A binder to this site on the DUF4402 domain-containing protein from Novosphingobium has to satisfy two kinds of chemistry at once. The target's strands expose valine and leucine side chains, while the surrounding surface mixes prolines, arginines and an aspartate. The problem is to cover the nonpolar patch without leaving nearby polar groups buried and unpartnered.

The target sequence is: MFPAPRFLLGMAALASAMAAGSGTAFAAPSSSTMGGAAQADILRPLAIVPVDPLSFGQIVRPTAAGTVVLAPSGTITTTGGVLTSTAIAQTTPRGPGTFLVVGEAARAFSIDLPTVVILRQGTRNMRLSALRSNWTSGAVFGPTRVFSLSVGATLNVGANQTTGTYSGTYAVTVTYQ

The starting design, a 63-residue minibinder, is: EEREIEEYEYEFEFESDYNAPLSRRAYVYRDDDDERETMTFDIQRRGNRVRVRYRFRQERRRR

Here is the predicted structure of the unmutated complex.
């Protein structure tokens, strides 16, 4: 019926309480008061320093729709009509977006990225989807206080996509956990 | 009035195939009544790597 005597507050809601242990009987009080401790930790503000833009480089206009997947590692894969469209010699840079994230050593943090980003050229656009990074759950700032963040995404290219340069911006949000 | 100074410097690298010149400095400042902080980043591309030198400096009023 009863477990050990000196901690039974957690058991009362489940089946209730009367305790035995080291030969001590324990009775429920007619009132109960507990002192709460208070604490506040002031942390350094998080900072984000951009390094390289997220860039898909040069893509030959496809006749059918497809995707260009750029991993946070920099690896490129393609689907659909763009299977050969990125195999050309690049005269402009290509790679994941990179940032330096600064915070308190040993503190956990999270990264939030938008689900969709629109790249625009006048009235024409292309969508980025599946934005993701090299951040993993449980990440903490190391002794250097700096985390090197890499961001990749999937570029959705339309059939006969209008030629030219498409550009846009995306939000990166860092939060202490 | 005396000030307590805390400083760090770190250097690290990460891989990048982003083939463009990169050599720049970035700053992050914080300044309040009893504390001043400066973070300085020197960022350079060398081949397929980006090298970062990060300097932190904080001045705090002593008691």
């Amino acid at each position: 019926m009863f477990p050990a005597p000196r901690f039974l507050l957690g058991m009362a809601a489940l089946a209730s309480a009367m305790a035995a242990g080291s030969g001590t009987a324990f009775a429920a009080p007619s009132s109960s008061t507990m002192g709460g401790a208070a604490q506040a930790d002031i942390l350094r503000p998080l900072a984000i320093v951009p390094v390289d833009p997220l860039s898909f480089g040069q893509i030959v206009r496809p006749t059918a729709a497809g995707t260009v997947v750029l991993a946070p590692s920099g690896t490129i894969t393609t689907t659909g009509g763009v299977l050969t469209s990125t195999a050309i010699a690049q005269t402009t840079p290509r790679g994941p977006g990179t940032f330096l994230v600064v915070g308190e050593a040993a503190r956990a943090f999270s990264i939030d990225l938008p689900t969709v980003v629109i790249l625009r050229q006048g009235t024409r656009n292309m969508r980025l989807s599946a934005l993701r990074s090299n951040w993993t759950s449980g990440a903490v700032f190391g002794p250097t206080r700096v985390f090197s963040l890499s961001v990749g995404a999937t570029l959705n290219v339309g059939a006969n996509q209008t030629t030219g340069t498409y550009s846009g911006t995306y939000a990166v949000t860092v939060t202490y956990q | 009035e005396e000030r307590e100074i805390e400083e760090y410097e770190y250097e690290f690298e990460f891989e990048s195939d982003y083939n463009a010149p990169l050599s720049r400095r970035a700053y992050v400042y914080r300044d309040d009544d009893d504390e001043r902080e400066t973070m300085t980043f020197d960022i350079q591309r060398r081949g397929n790597r980006v090298r970062v030198r990060y300097r932190f400096r904080q001045e705090r009023r002593r008691r």

All structures and outcomes here are computed, and none has been confirmed by experiment. Each mutant is made from the running best, initially the starting design, and a substitution is carried forward only where stated.

The first mutant changes phenylalanine 41 to tryptophan in the binder's third strand, where the phenyl ring rests against target Val49, Leu100, Val102 and Val146. It is predicted to be a poorer binder than the running best. No reliable bound arrangement emerges, suggesting that the larger indole does not fit this nonpolar patch.

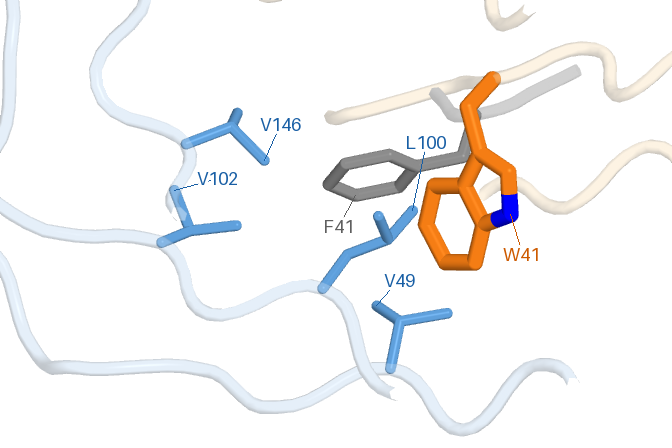
Phenylalanine 41 (gray) to tryptophan (orange), overlaid on the earlier design's pose, with target Val49, Leu100, Val102 and Val146 (blue). The close-ups each come from a single predicted structure, whose polar contacts are dashed; the description keeps to bonds found in a majority of the models.

Binder Glu35, on the same strand, only grazes target Arg44. On changing glutamate 35 to aspartate, predicted affinity holds. The shorter acid has no consistent partner, and so marginal a contact probably leaves little to lose.

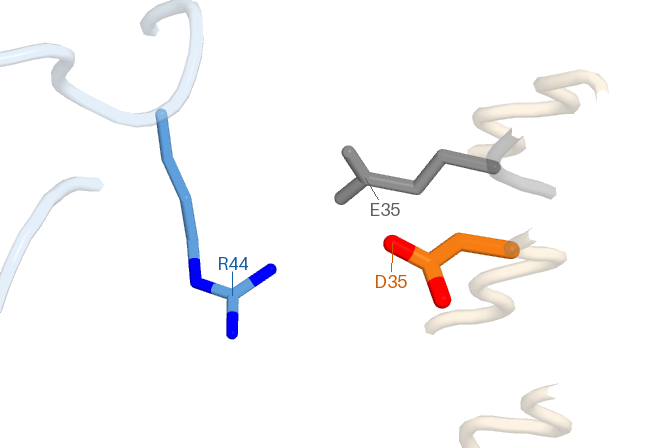
Glutamate 35 to aspartate, with target Arg44.

Changing arginine 30 to phenylalanine alters a second-strand binder residue that lies against target Pro45. Modelled binding moves upward, and the substitution is carried forward. The ring keeps the proline contact, and binder Glu35 gains a salt bridge to target Arg44, although binder Phe56 loses its contact there. Binder Tyr18 also gains a hydrogen bond to the target's Pro53 backbone and contact with Gly95. A nonpolar group plausibly suits the proline while removing a positive charge near Arg44.

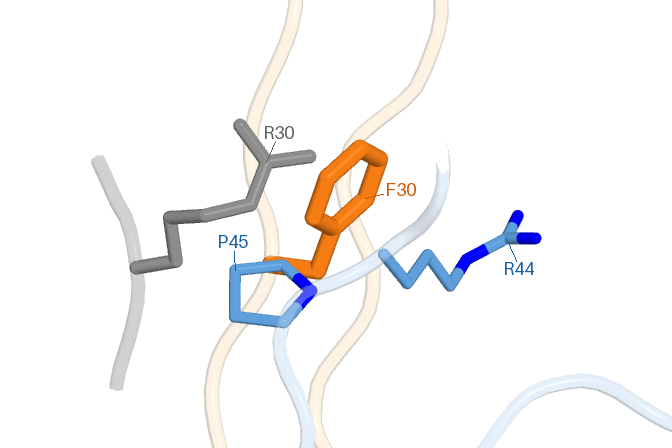
Arginine 30 to phenylalanine, with target Arg44 and Pro45.

In the binder's third strand, Arg45 forms a salt bridge with target Asp52. Checked computationally, arginine 45 to glutamate looks like a large downgrade. The mutant cannot be placed confidently on the target, probably because arginine's pairing gives way to repulsion between two acids.

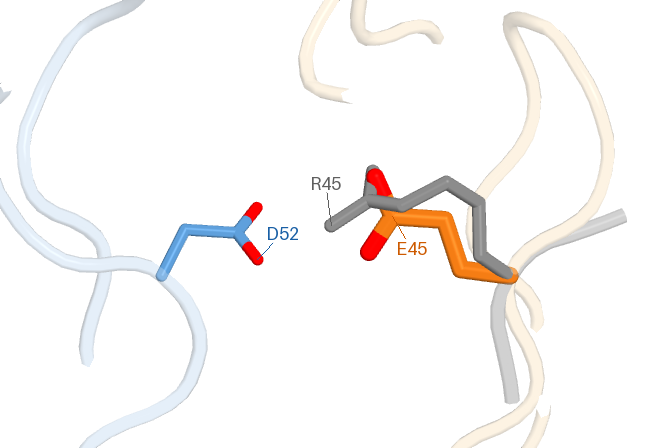
Arginine 45 to glutamate, with target Asp52.

Changing isoleucine 43 to valine trims a third-strand binder side chain that sits on target Val51 and Leu100. Modelling suggests that this hinders recognition. Valine hardly reaches either residue, and although binder Ala26 now meets target Val49, binder Tyr18 loses its backbone hydrogen bond and its contact with target Gly95. Isoleucine's extra carbon seems to fill useful space.

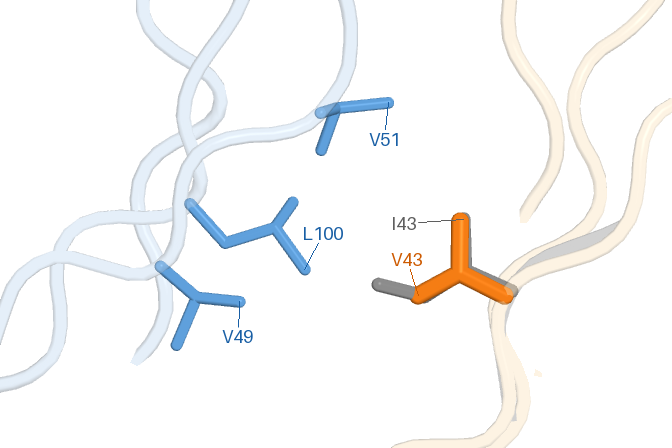
Isoleucine 43 to valine, with target Val49, Val51 and Leu100.

From the second strand, binder Arg24 donates a hydrogen bond to the backbone of target Pro50. With arginine 24 to valine, the interaction is expected to be disfavoured. Valine makes no lasting target contact, presumably because it has neither the reach nor a side-chain donor.

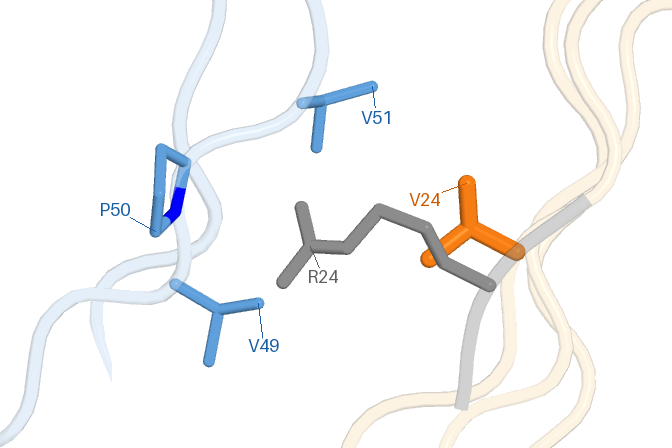
Arginine 24 to valine, with target Val49, Pro50 and Val51.

Changing tyrosine 18 to glycine removes a binder loop side chain that touches target Asp52, Pro53, Ser55, Pro93, Arg94 and Gly95 and hydrogen-bonds to the Pro53 backbone. The prediction is a poorer binder than the running best. Glycine merely brushes target Thr92 and Pro93, and binder Ile43 loses target Leu100. Binder Asp17 gains a salt bridge and a backbone hydrogen bond with target Arg94, apparently too little to replace the ring.

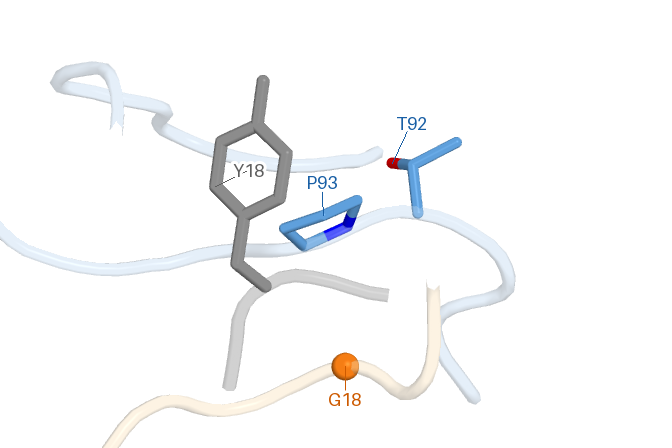
Tyrosine 18 to glycine, with the old binder overlaid on the new pose beside target Thr92 and Pro93.

In the same binder loop, Ala20 rests on target Pro93. As a result of changing alanine 20 to isoleucine, computed affinity decreases. Isoleucine touches the same proline, so the contacts do not explain the loss.

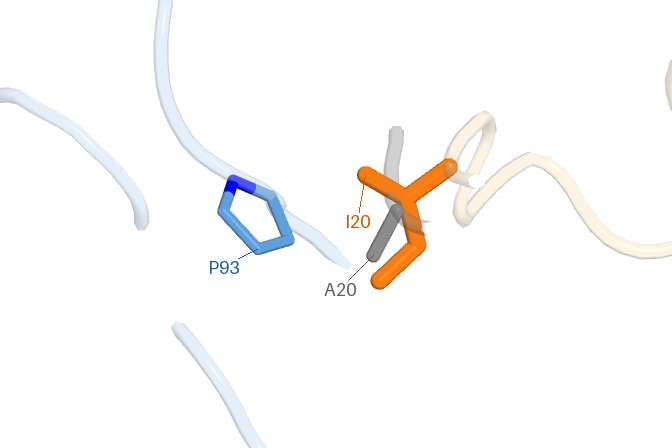
Alanine 20 to isoleucine, with target Pro93.

Changing valine 52 to tyrosine enlarges a fourth-strand binder residue that meets target Leu100. Predicted binding moves downward. Tyrosine reaches target Val146 as well, and binder Met39 picks up target Arg145, but binder Tyr18 loses its backbone hydrogen bond and its contact with target Gly95. The bulk may shift the binder at that loop's expense.

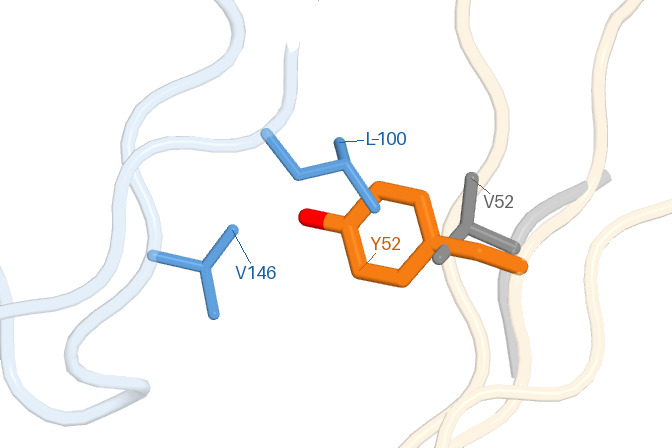
Valine 52 to tyrosine, with target Leu100 and Val146.

The binder's Tyr18 spans the target segments around Pro53 and Pro93. In silico, tyrosine 18 to arginine looks like a downgrade. Yet arginine forms a salt bridge with target Asp52 and hydrogen bonds to the target backbone at Pro53, Gly95 and Pro96, while binder Ser16 also bonds to Asp52. These gains may not repay the cost of ordering and dehydrating a flexible, charged side chain.

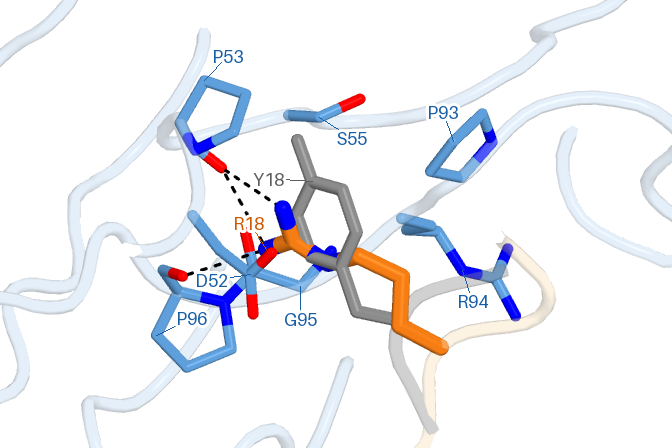
Tyrosine 18 to arginine, with target Asp52, Pro53, Ser55 and Pro93 through Pro96.

Changing arginine 45 to lysine keeps the binder's positive charge at the salt bridge with target Asp52. The model suggests that recognition is severely hindered, and it finds no dependable complex. Since glutamate and lysine both fare badly, the position probably needs the reach and forked hydrogen-bonding geometry of arginine as well as its charge.

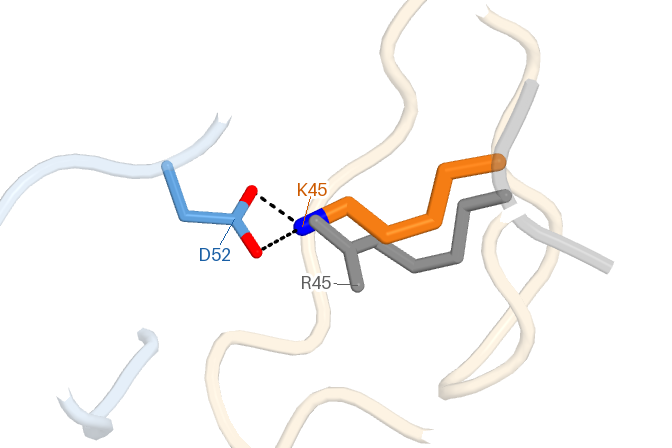
Arginine 45 to lysine, with target Asp52.

Binder Phe30 lies against target Pro45. With phenylalanine 30 to isoleucine, the interaction is predicted to be essentially unaffected, and phenylalanine stays. Isoleucine covers the same proline, which suggests that nonpolar surface matters more here than aromaticity.

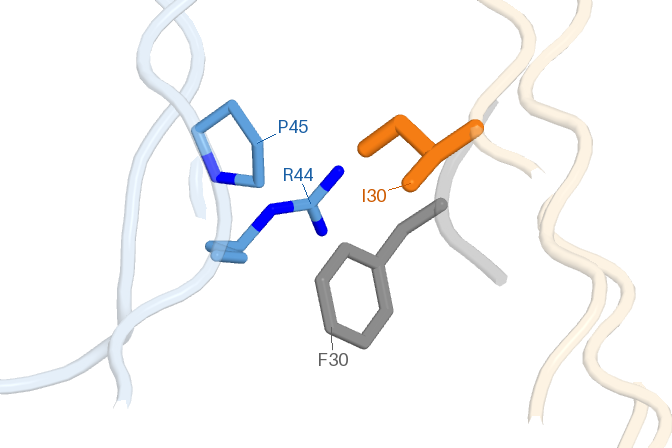
Phenylalanine 30 to isoleucine, with target Arg44 and Pro45.

Changing phenylalanine 30 to proline replaces that same partner of target Pro45. This mutant is modelled as a poorer binder than the running best. The new residue has no stable target contact, and binder Tyr18 loses its backbone hydrogen bond and its contact with target Gly95, though binder Ser16 bonds to target Asp52. Lacking an amide hydrogen, proline may distort the second strand.

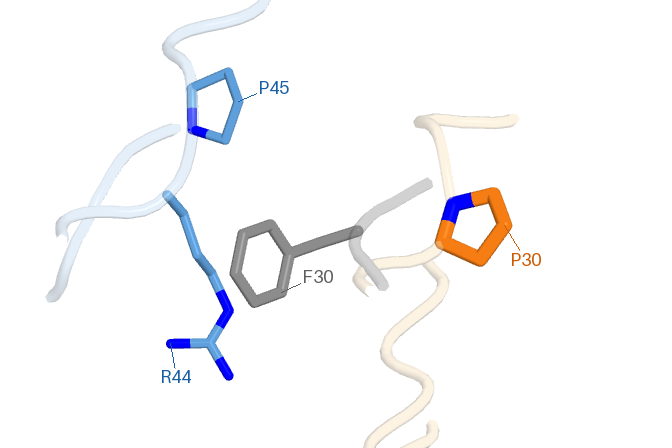
Phenylalanine 30 to proline, with target Arg44 and Pro45.

On the binder's first strand, Phe14 sits against target Thr98. On changing phenylalanine 14 to tyrosine, predicted affinity increases, and this mutant becomes the running best. Tyrosine only skims target Val51, Thr98 and Ser148, while binder Leu22 now settles on Val51. The hydroxyl may suit this partly polar edge, or the benefit may come indirectly through the leucine.

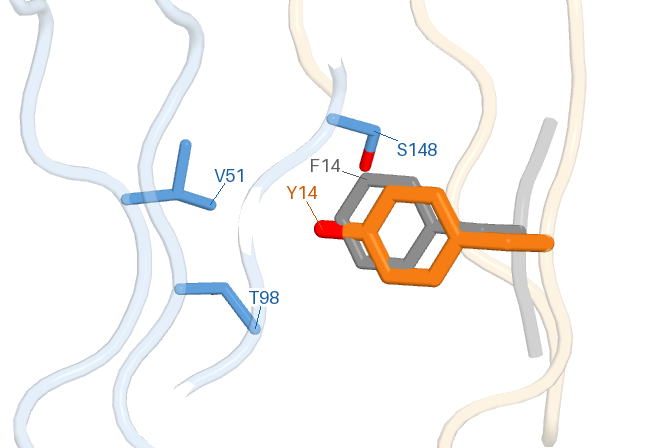
Phenylalanine 14 to tyrosine, with target Val51, Thr98 and Ser148.

Changing tyrosine 18 to aspartate puts a short acid where the binder's ring meets target Asp52, Pro53, Ser55 and the Pro93 loop. Computed binding moves sharply downward, with no convincing placement on the target. The likely cause is loss of the ring, as with glycine and arginine, compounded by repulsion from Asp52.

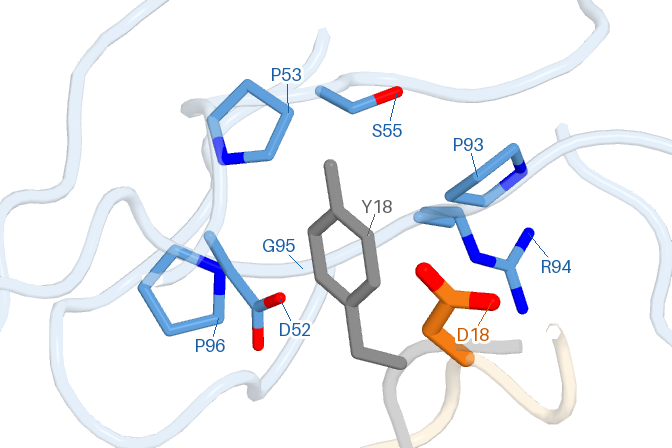
Tyrosine 18 to aspartate, with target Asp52, Pro53, Ser55 and Pro93 through Pro96.

Binder Asp33 lies in a loop and has no persistent target contact. When modelled, aspartate 33 to methionine looks like a wash. Methionine finds no regular partner either, which probably explains the indifference.

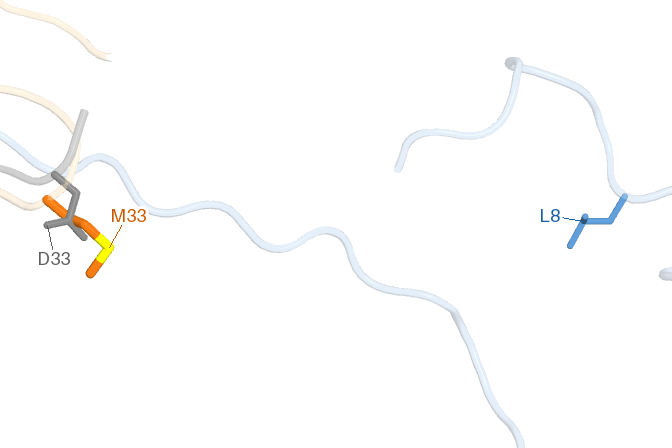
Aspartate 33 to methionine, with target Leu8.

Changing phenylalanine 56 to isoleucine alters a fourth-strand binder residue in glancing contact with target Arg145. The prediction is enhanced recognition, and the substitution is kept. Isoleucine touches target Thr144 and Arg145 only lightly, so the contacts offer little explanation, though its branched side chain may favour the strand conformation.

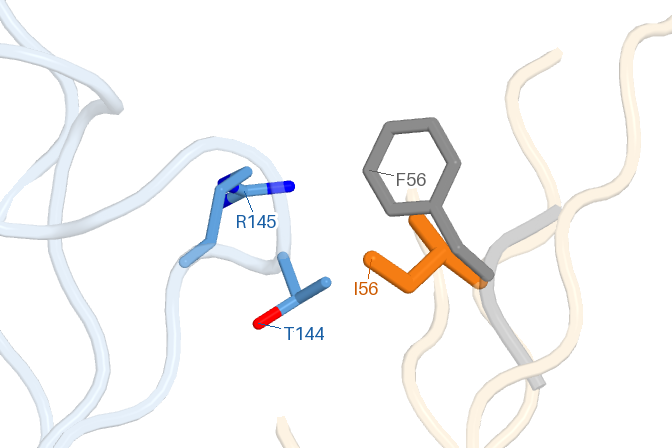
Phenylalanine 56 to isoleucine, with target Thr144 and Arg145.

The best design overall combines arginine 30 to phenylalanine, phenylalanine 14 to tyrosine and phenylalanine 56 to isoleucine. It is predicted to bind far better than the start, with a confidently modelled interface.

Its sequence is: EEREIEEYEYEFEYESDYNAPLSRRAYVYFDDDDERETMTFDIQRRGNRVRVRYRIRQERRRR

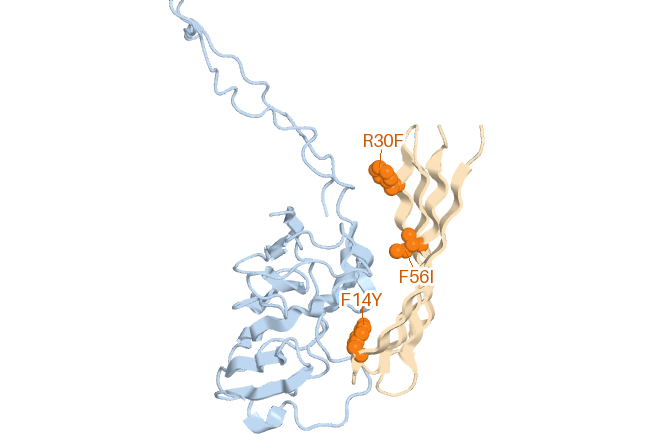
The final complex, with the target pale blue, the binder pale orange and side chains that differ from the start as orange spheres.

The predictions favour a closely fitted nonpolar centre, with binder Phe41, Ile43 and Val52 covering target Val51, Leu100, Val102 and Val146. Around it, they favour arginine specifically at binder position 45 for target Asp52, tyrosine at 18 between target Pro53 and Pro93, and a long hydrogen-bond donor such as arginine at 24 for the target's Pro50 backbone. Binder position 30 does best with phenylalanine or isoleucine against target Pro45. Tyrosine at binder position 14, alanine at 20 and isoleucine at 56 are also preferred, for less certain reasons.

In the binder, the predictions argue most strongly against lysine or glutamate at 45 and aspartate at 18. They also disfavour glycine or arginine at 18, added bulk at 20, 41 or 52, valine at 24 or 43, and proline at 30. Extra contacts alone are a poor guide on this target, since several mutants gain them and still lose predicted affinity.